# Redesigning a minibinder, one step at a time

The target is an antibiotic biosynthesis monooxygenase from Burkholderiales.

Target sequence: MTPGCTIIGNIHGRPEKREALLALLQTFITPTRQEPGCIEYQFHVSAGDPNHFMFYENWDSREVLAQHLAMPYLQPMIEREHELLARPVHIVHFEMLAPLQAVHPTDAPDGTNRADR

Starting binder: SASASAETLDEAWKFIRRLAELFAGKKSNEAIDEVKDQLRRLLRENPDEAELMRRRVRSYLRQLGPADPEAERALREVFGLD

Backbone model:
């Protein structure tokens, strides 16, 4: 079984632009989570640096990830990179060496099914 | 004008997305070459937008990393990037 991939998307905002950057980054969450092949998409801020944000992302394949990175709703990040960021977006790419463990259906909360995600 | 520039930049991104779709679908070299040629013509006819797009594509390719080596190769060729 070929495992998917993980990326760590590091975003270092200009302090004076924090609010505008947060507003933009939050717009990526819902549409990304709805993309075919998005396994997980989580938005974080560094515990030690309030202007360092991070997306933790799991994707079914490199090809699916490449499609995500080309989505039109991500274009404003590239267009506003100089305005909003202290340094360029830095994405670290990983291949999963083991498949994600399947959740047994009987372990799911009542009325909730992981297939619905 | 600023309006004309925005339309050209949008069209350039549409071709870039189309290339990503063609590589993901493993479509024919003929289809890929046609989109590359359309993008080359757009850039040749719009040199100011082409320069701005080169900077933006460089940032996009940095993010793309190893995720789509074929798209990276094609875009580096079309935009004349190292």
């Amino acid at each position: 079984m070929t495992p998917g991939c993980t990326i760590i998307g590091n975003i270092h905002g200009r302090p004076e632009k924090r609010e505008a950057l947060l507003a933009l980054l939050q717009t990526f969450i819902t549409p990304t989570r709805q993309e075919p092949g998005c396994i997980e998409y989580q938005f974080h801020v560094s515990a030690g640096d309030p202007n360092h944000f991070m997306f933790y992302e799991n994707w079914d394949s490199r090809e699916v990830l490449a499609q995500h990175l080309a989505m039109p709703y991500l274009q404003p990040m590239i267009e506003r990179e100089h305005e909003l960021l202290a340094r360029p977006v830095h994405i670290v790419h990983f291949e999963m060496l083991a498949p994600l463990q399947a959740v047994h259906p009987t372990d799911a909360p009542d009325g909730t099914n992981r297939a619905d995600r | 004008s600023a309006s004309a520039s925005a339309e050209t930049l949008d069209e350039a991104w549409k071709f870039i997305r189309r290339l990503a779709e063609l590589f993901a679908g493993k479509k024919s070299n003929e289809a890929i070459d046609e989109v590359k040629d359309q993008l080359r013509r757009l850039l040749r006819e719009n040199p100011d937008e082409a320069e701005l797009m080169r900077r933006r594509v460089r940032s996009y390719l940095r993010q793309l990393g190893p995720a789509d080596p074929e798209a990276e190769r094609a875009l580096r060729e079309v935009f004349g990037l190292d």

All structures and outcomes here are computed predictions about the binding interface, not measurements.

Step 1. The substitutions A20R, E21P and A24G, all in the binder's first helix, are strongly disfavored by the calculation. Binder A20 and A24 originally meet target Q67, but the variant cannot be placed reliably on the target. Proline and glycine both tend to destabilize helices, which may be the cause. The starting design remains the current lead.

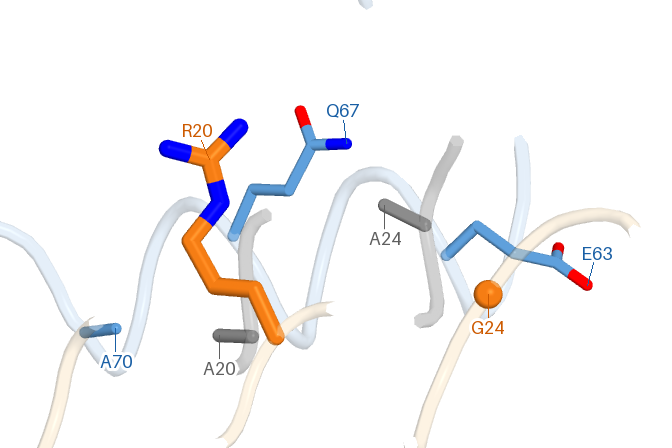
A20R and A24G near target E63, Q67 and A70, with old side chains in gray, new ones in orange and target residues in blue. Here and below, any dashes link polar atoms that lie close in one sampled model; the discussion ignores those that don't recur across predictions.

Step 2. Q63I, in the third helix, reduces predicted binding and is dropped. The glutamine lies against target V89 and I91, with a backbone hydrogen bond to H93. With isoleucine the binder shifts, and this position meets target I78, E81 and V89. A side chain that branches so close to the backbone may fit the original site poorly.

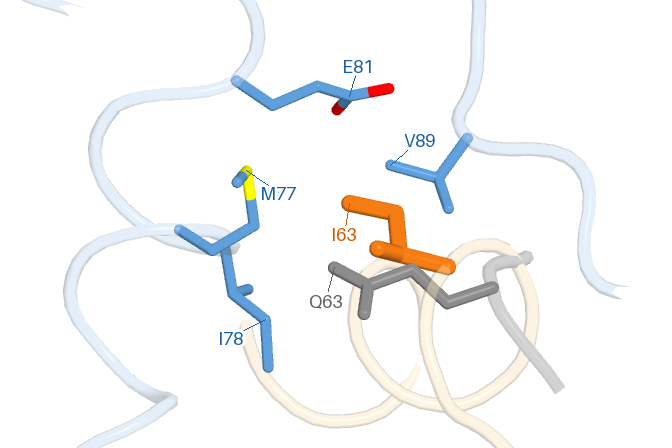
Q63I with target M77, I78, E81 and V89, the old binder overlaid on the new pose.

Step 3. Combining W13T, L64F and A67F gives a design that underperforms badly in silico. It removes a large first-helix ring from target Q75 and I78, and adds rings near target A66, in the third helix and the following loop. No dependable binding pose emerges, so contacts cannot identify the culprit.

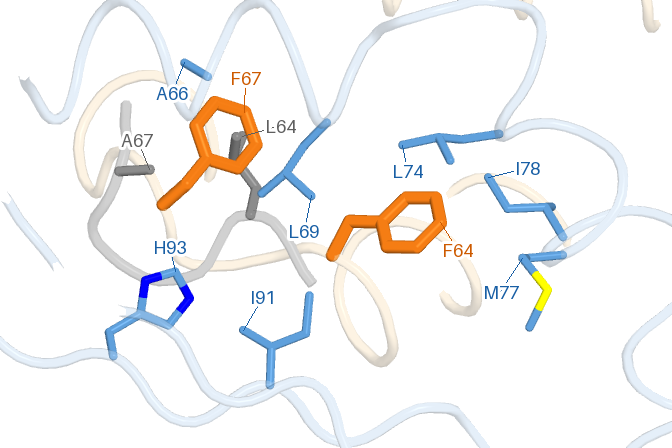
A67F and L64F among target A66, L69, I78 and H93.

Step 4. With N46H and L64F, predicted binding is essentially unchanged. Binder position 46 sits in a loop with no lasting target contact. Position 64 trades target A66 for the hydrophobic M77, I78 and V89, while the binder shifts and its Y60 loses target L69. Gains and losses may cancel, and neither substitution is kept.

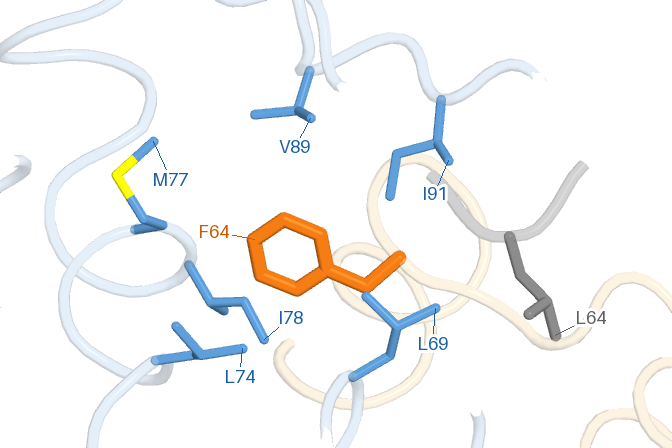
L64F with target M77, I78 and V89, the old binder overlaid on the new pose.

Step 5. A20G, Q63I and A67L together are predicted to be very harmful. The loop leucine adds target R62 to its neighbors L65 and A66. However, binder position 20 lets go of target Q67, and position 63 loses its bond to target H93 and only grazes I91. Those losses seem to outweigh the added loop contact.

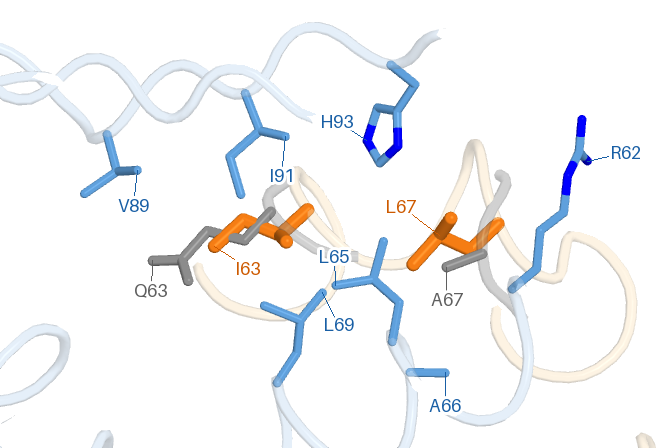
Q63I and A67L beside target R62, L65, A66 and I91.

Step 6. A variant carrying W13F and A20G outperforms the current lead in silico. The smaller ring leaves target Q75 and I78 for A70, and the glycine only brushes target Q67. Between them on the first helix, binder R17 gains hydrogen bonds to target Q67 and the backbone of A70. Less bulk may let this helix settle more favorably. Both substitutions carry forward.

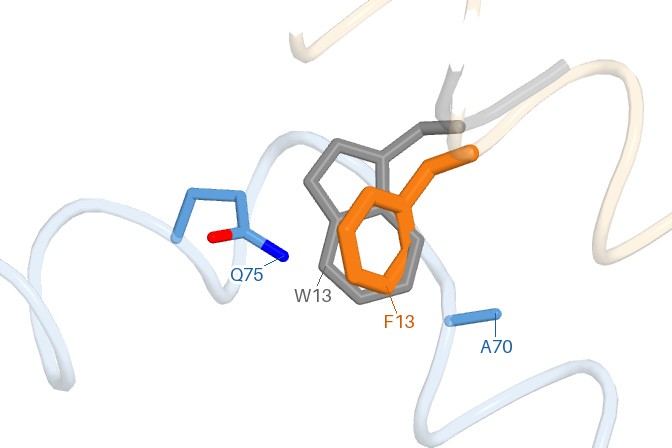
W13F with target A70 and Q75, the old binder overlaid on the new pose.

Step 7. E7R, K27A and P66G are favored by the calculation, and all join the current lead. Binder positions 7, in the first helix, and 27, in a loop, have no stable target contact before or after. The loop glycine gives up proline's contact with target H93. The contacts do not explain this gain.

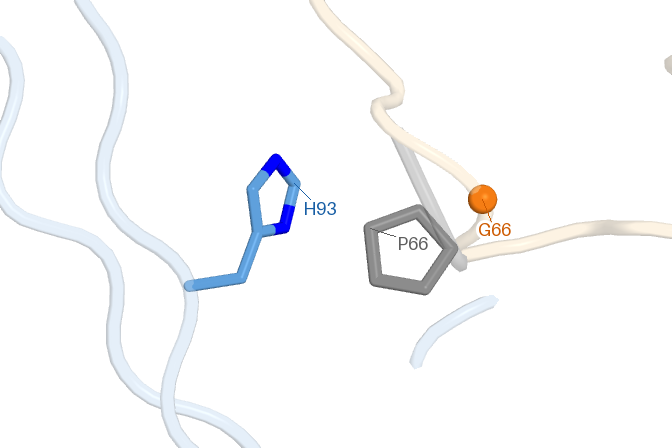
P66G next to target H93.

Step 8. Q63L improves predicted binding and is kept. Leucine preserves the backbone hydrogen bond to target H93 and rests against both V89 and I91, where the current lead's glutamine reaches only I91. A nonpolar side chain plausibly suits this hydrophobic patch, and the contrast with isoleucine in step 2 suggests that shape matters too.

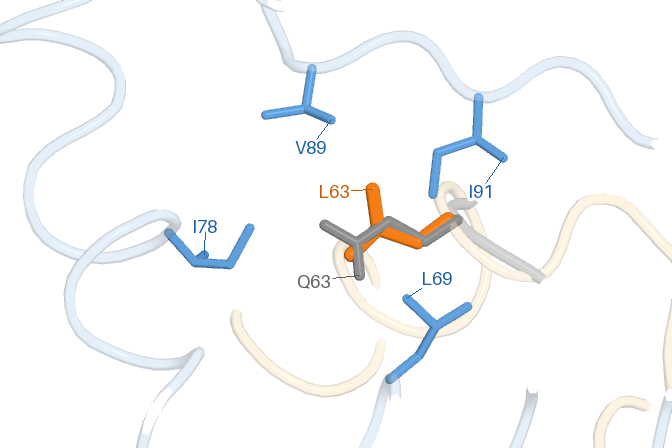
Q63L among target L69, I78, V89 and I91.

Step 9. L64F, now alone, sharply reduces predicted binding. Leucine touches target A66 and makes a backbone hydrogen bond to H93, whereas phenylalanine moves to target L74, M77 and I78. Binder L63 loses target I91, and binder R62 loses its bond to target V89. The ring seems to draw the helix toward another patch, a trade tolerated in step 4 but costly for this design.

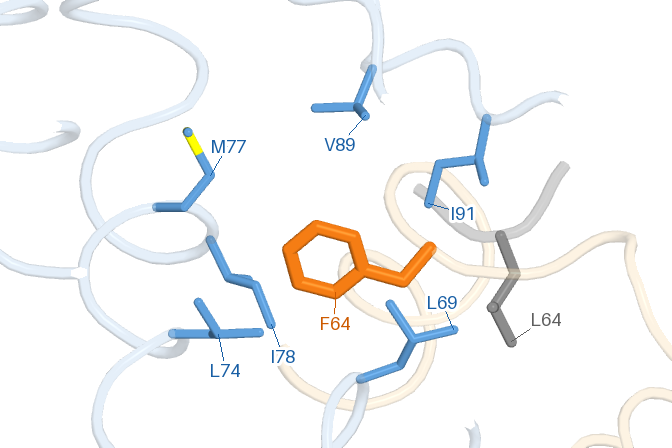
L64F with target L74, M77 and I78, the old binder overlaid on the new pose.

Step 10. The calculation disfavors R56L, in the third helix. Arginine forms a hydrogen bond with target Q75 and lies against E79, while leucine simply rests on target Q75 and I78. A long, positively charged side chain probably suits this polar, acidic spot better, and the arginine stays.

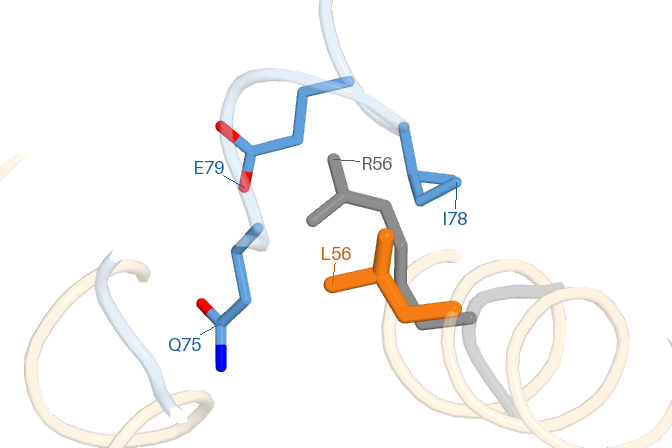
R56L beside target Q75, I78 and E79.

Step 11. R17H with A67E underperforms by a wide margin in silico. Binder R17 spans target Q67, A70 and M71, but the shorter histidine touches A66 and Q67 without the hydrogen bonds. In the loop, position 67 exchanges a backbone bond to target R62 for contact with H93. Either change could be responsible.

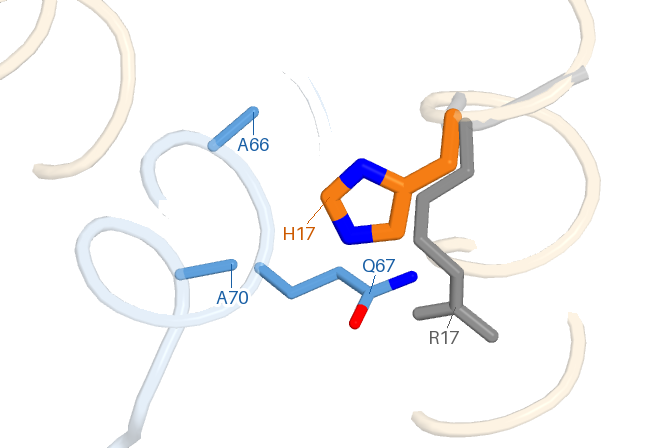
R17H with target A66, Q67 and A70, the old binder overlaid on the new pose.

Step 12. Pairing R17A with A67S is predicted to be very harmful. Alanine keeps none of the arginine's contacts, and serine, like the glutamate before it, leaves target R62 for H93. Losing the arginine's reach is a likely cause, though the loop change again prevents a clean attribution.

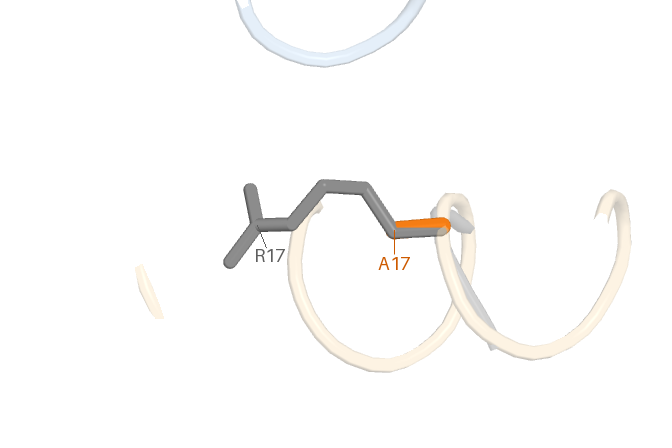
R17A, the old binder overlaid on the new pose, with no target residue close enough to draw.

Step 13. With R17K, E21I and A24G, predicted binding is greatly reduced. Lysine keeps the positive charge but touches only target A70, without arginine's hydrogen bonds. Isoleucine makes fuller contact with target Q67 than glutamate does, while glycine nearly loses target E63. Charge alone may be insufficient at binder position 17, although glycine could also weaken the helix.

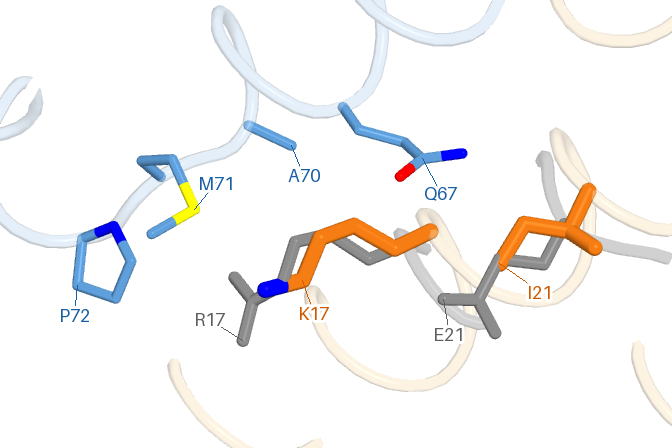
R17K and E21I near target Q67, A70, M71 and P72.

Step 14. D10T, R17V and Y60F are strongly disfavored by the calculation. Binder position 10, in the first helix, loses a faint contact with target P72, and valine retains only a contact with target Q67. Phenylalanine still sits on target L69 and A70 but lacks the hydroxyl that bonds to the backbone of A66. The missing hydrogen bonds may account for the drop.

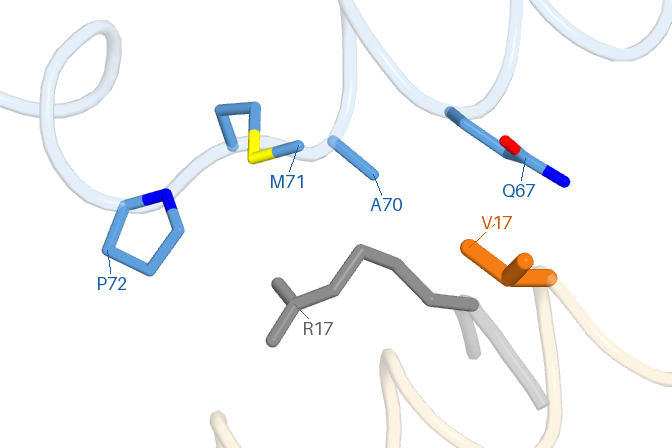
R17V beside target Q67, A70, M71 and P72.

Step 15. The combination of D10N, Y60F and L63E underperforms severely in silico. Position 10 still skims target P72, and position 60 again loses its hydrogen bond. Glutamate brings a charge to the hydrophobic patch, probably a poor match, and keeps target I91 but loses V89. Binder R62 also loses its salt bridge to target E81 and its bond to V89.

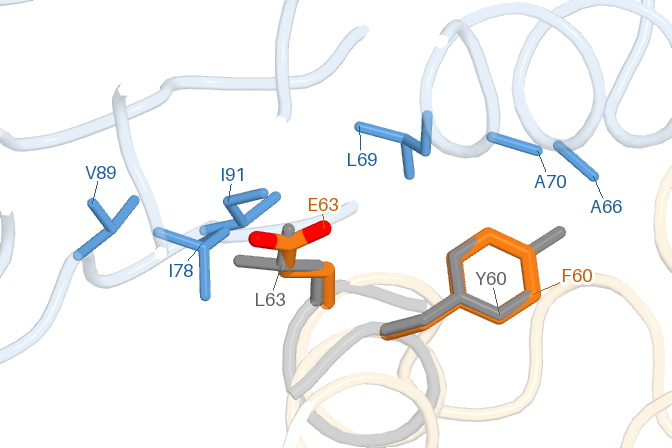
L63E and Y60F among target A66, L69, A70, V89 and I91.

Step 16. F13Y, R17G and L64F are predicted to be highly harmful. The replaced residues contact target A66, Q67, A70, M71 and H93, and the variant finds no trustworthy pose. L64F already harms this design on its own, and removing the arginine's side chain may compound the damage.

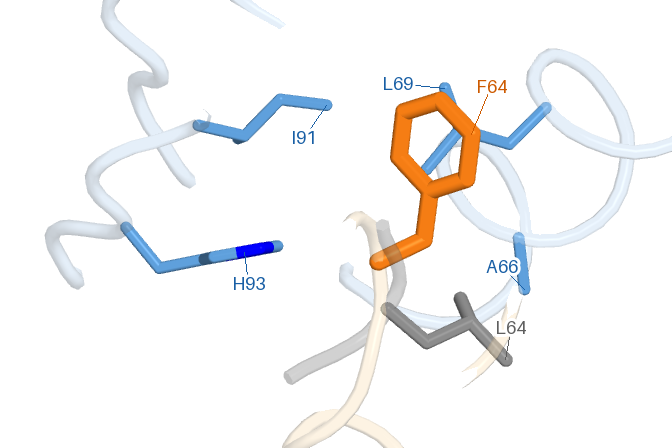
L64F with target A66, L69, I91 and H93, the variant overlaid on the earlier design's pose.

Step 17. L63F and D68N leave predicted binding about the same. Phenylalanine retains leucine's contacts and adds target I78. The loop asparagine lies against target R62 and bonds to its backbone, where aspartate only grazes target A66. The patch apparently has room for a ring, but the extra contacts bring no clear benefit, and the current lead stands.

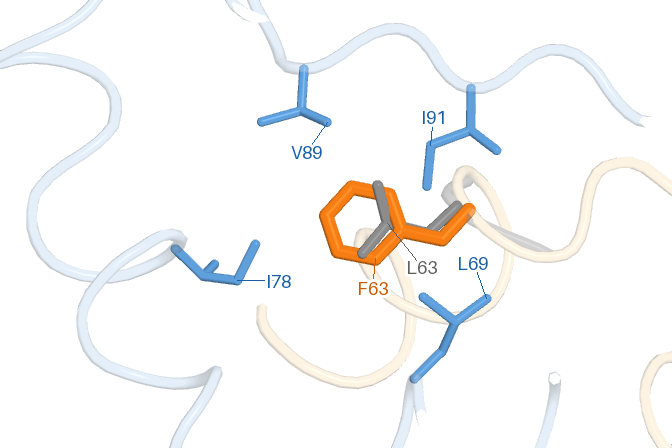
L63F among target L69, I78, V89 and I91.

Step 18. Y60F with A67I is predicted to be harmless, though no improvement, and is not kept. Position 60 loses its bond to target A66 while staying on L69 and A70. Isoleucine preserves the backbone bond to target R62 and nestles against R62, L65 and H93. Either the tyrosine hydroxyl matters little or the new loop contacts compensate.

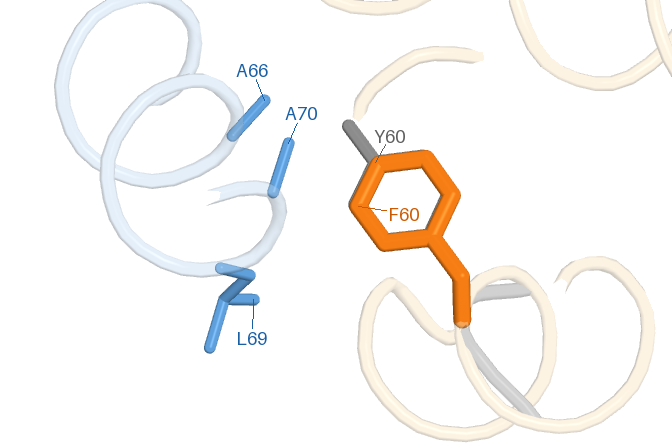
Y60F beside target A66, L69 and A70.

Step 19. The calculation heavily disfavors D10V, R56S and L64Q. Valine loses the light touch on target P72, and serine still bonds to target Q75 but misses E79. Glutamine keeps the backbone bond to target H93 while moving from A66 to L69. The binder shifts, and its R17 loses the hydrogen bonds to target Q67 and A70, so some of the cost may arise away from the substituted sites.

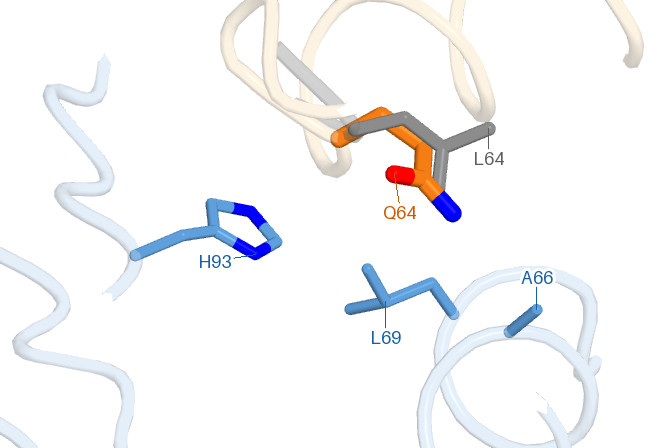
L64Q near target A66, L69 and H93.

The best design is the one from step 8, carrying E7R, W13F, A20G, K27A, Q63L and P66G. It far outperforms the starting binder in silico, and its interface is predicted with confidence.

Final binder: SASASARTLDEAFKFIRRLGELFAGKASNEAIDEVKDQLRRLLRENPDEAELMRRRVRSYLRLLGGADPEAERALREVFGLD

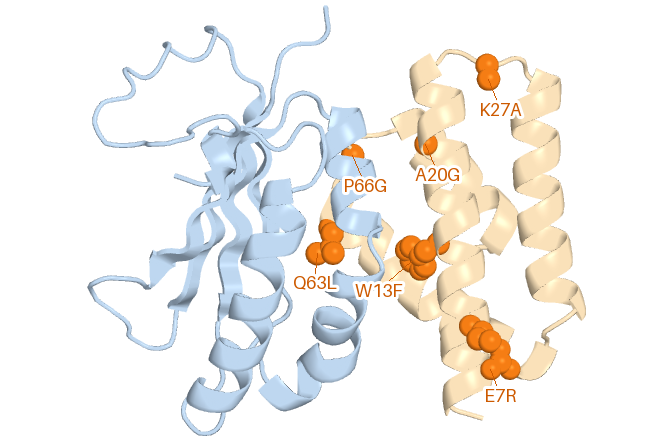
The final complex, with the target in pale blue, the binder in pale orange and side chains that differ from the start as orange spheres.

On the binder's first helix, the predictions favor arginine at 17, lying across target Q67, A70 and M71 and making hydrogen bonds there. Every variant that replaces it fares much worse, although each also carries other substitutions. Phenylalanine at 13, against target A70, and glycine at 20 are favored as a pair, while binder A24 rests on target E63.

On the third helix, the predictions favor a hydrophobic center with charged flanks. Leucine at 63 covers target V89 and I91, with phenylalanine apparently tolerated, and leucine at 64 meets target A66. Both make backbone hydrogen bonds to target H93. An aromatic ring at 60 covers target L69 and A70. Binder R56 reaches target Q75 and E79, and binder R62 pairs with target E81. In the following loop, alanine or isoleucine at 67 maintains a backbone bond to target R62.

The calculations argue against isoleucine or, less certainly, a negative charge at binder position 63, and against phenylalanine at 64, shorter side chains at 17 or 56, and probably proline within the first helix. They favor side chains that fit their own patch while leaving the surrounding hydrogen bonds in place.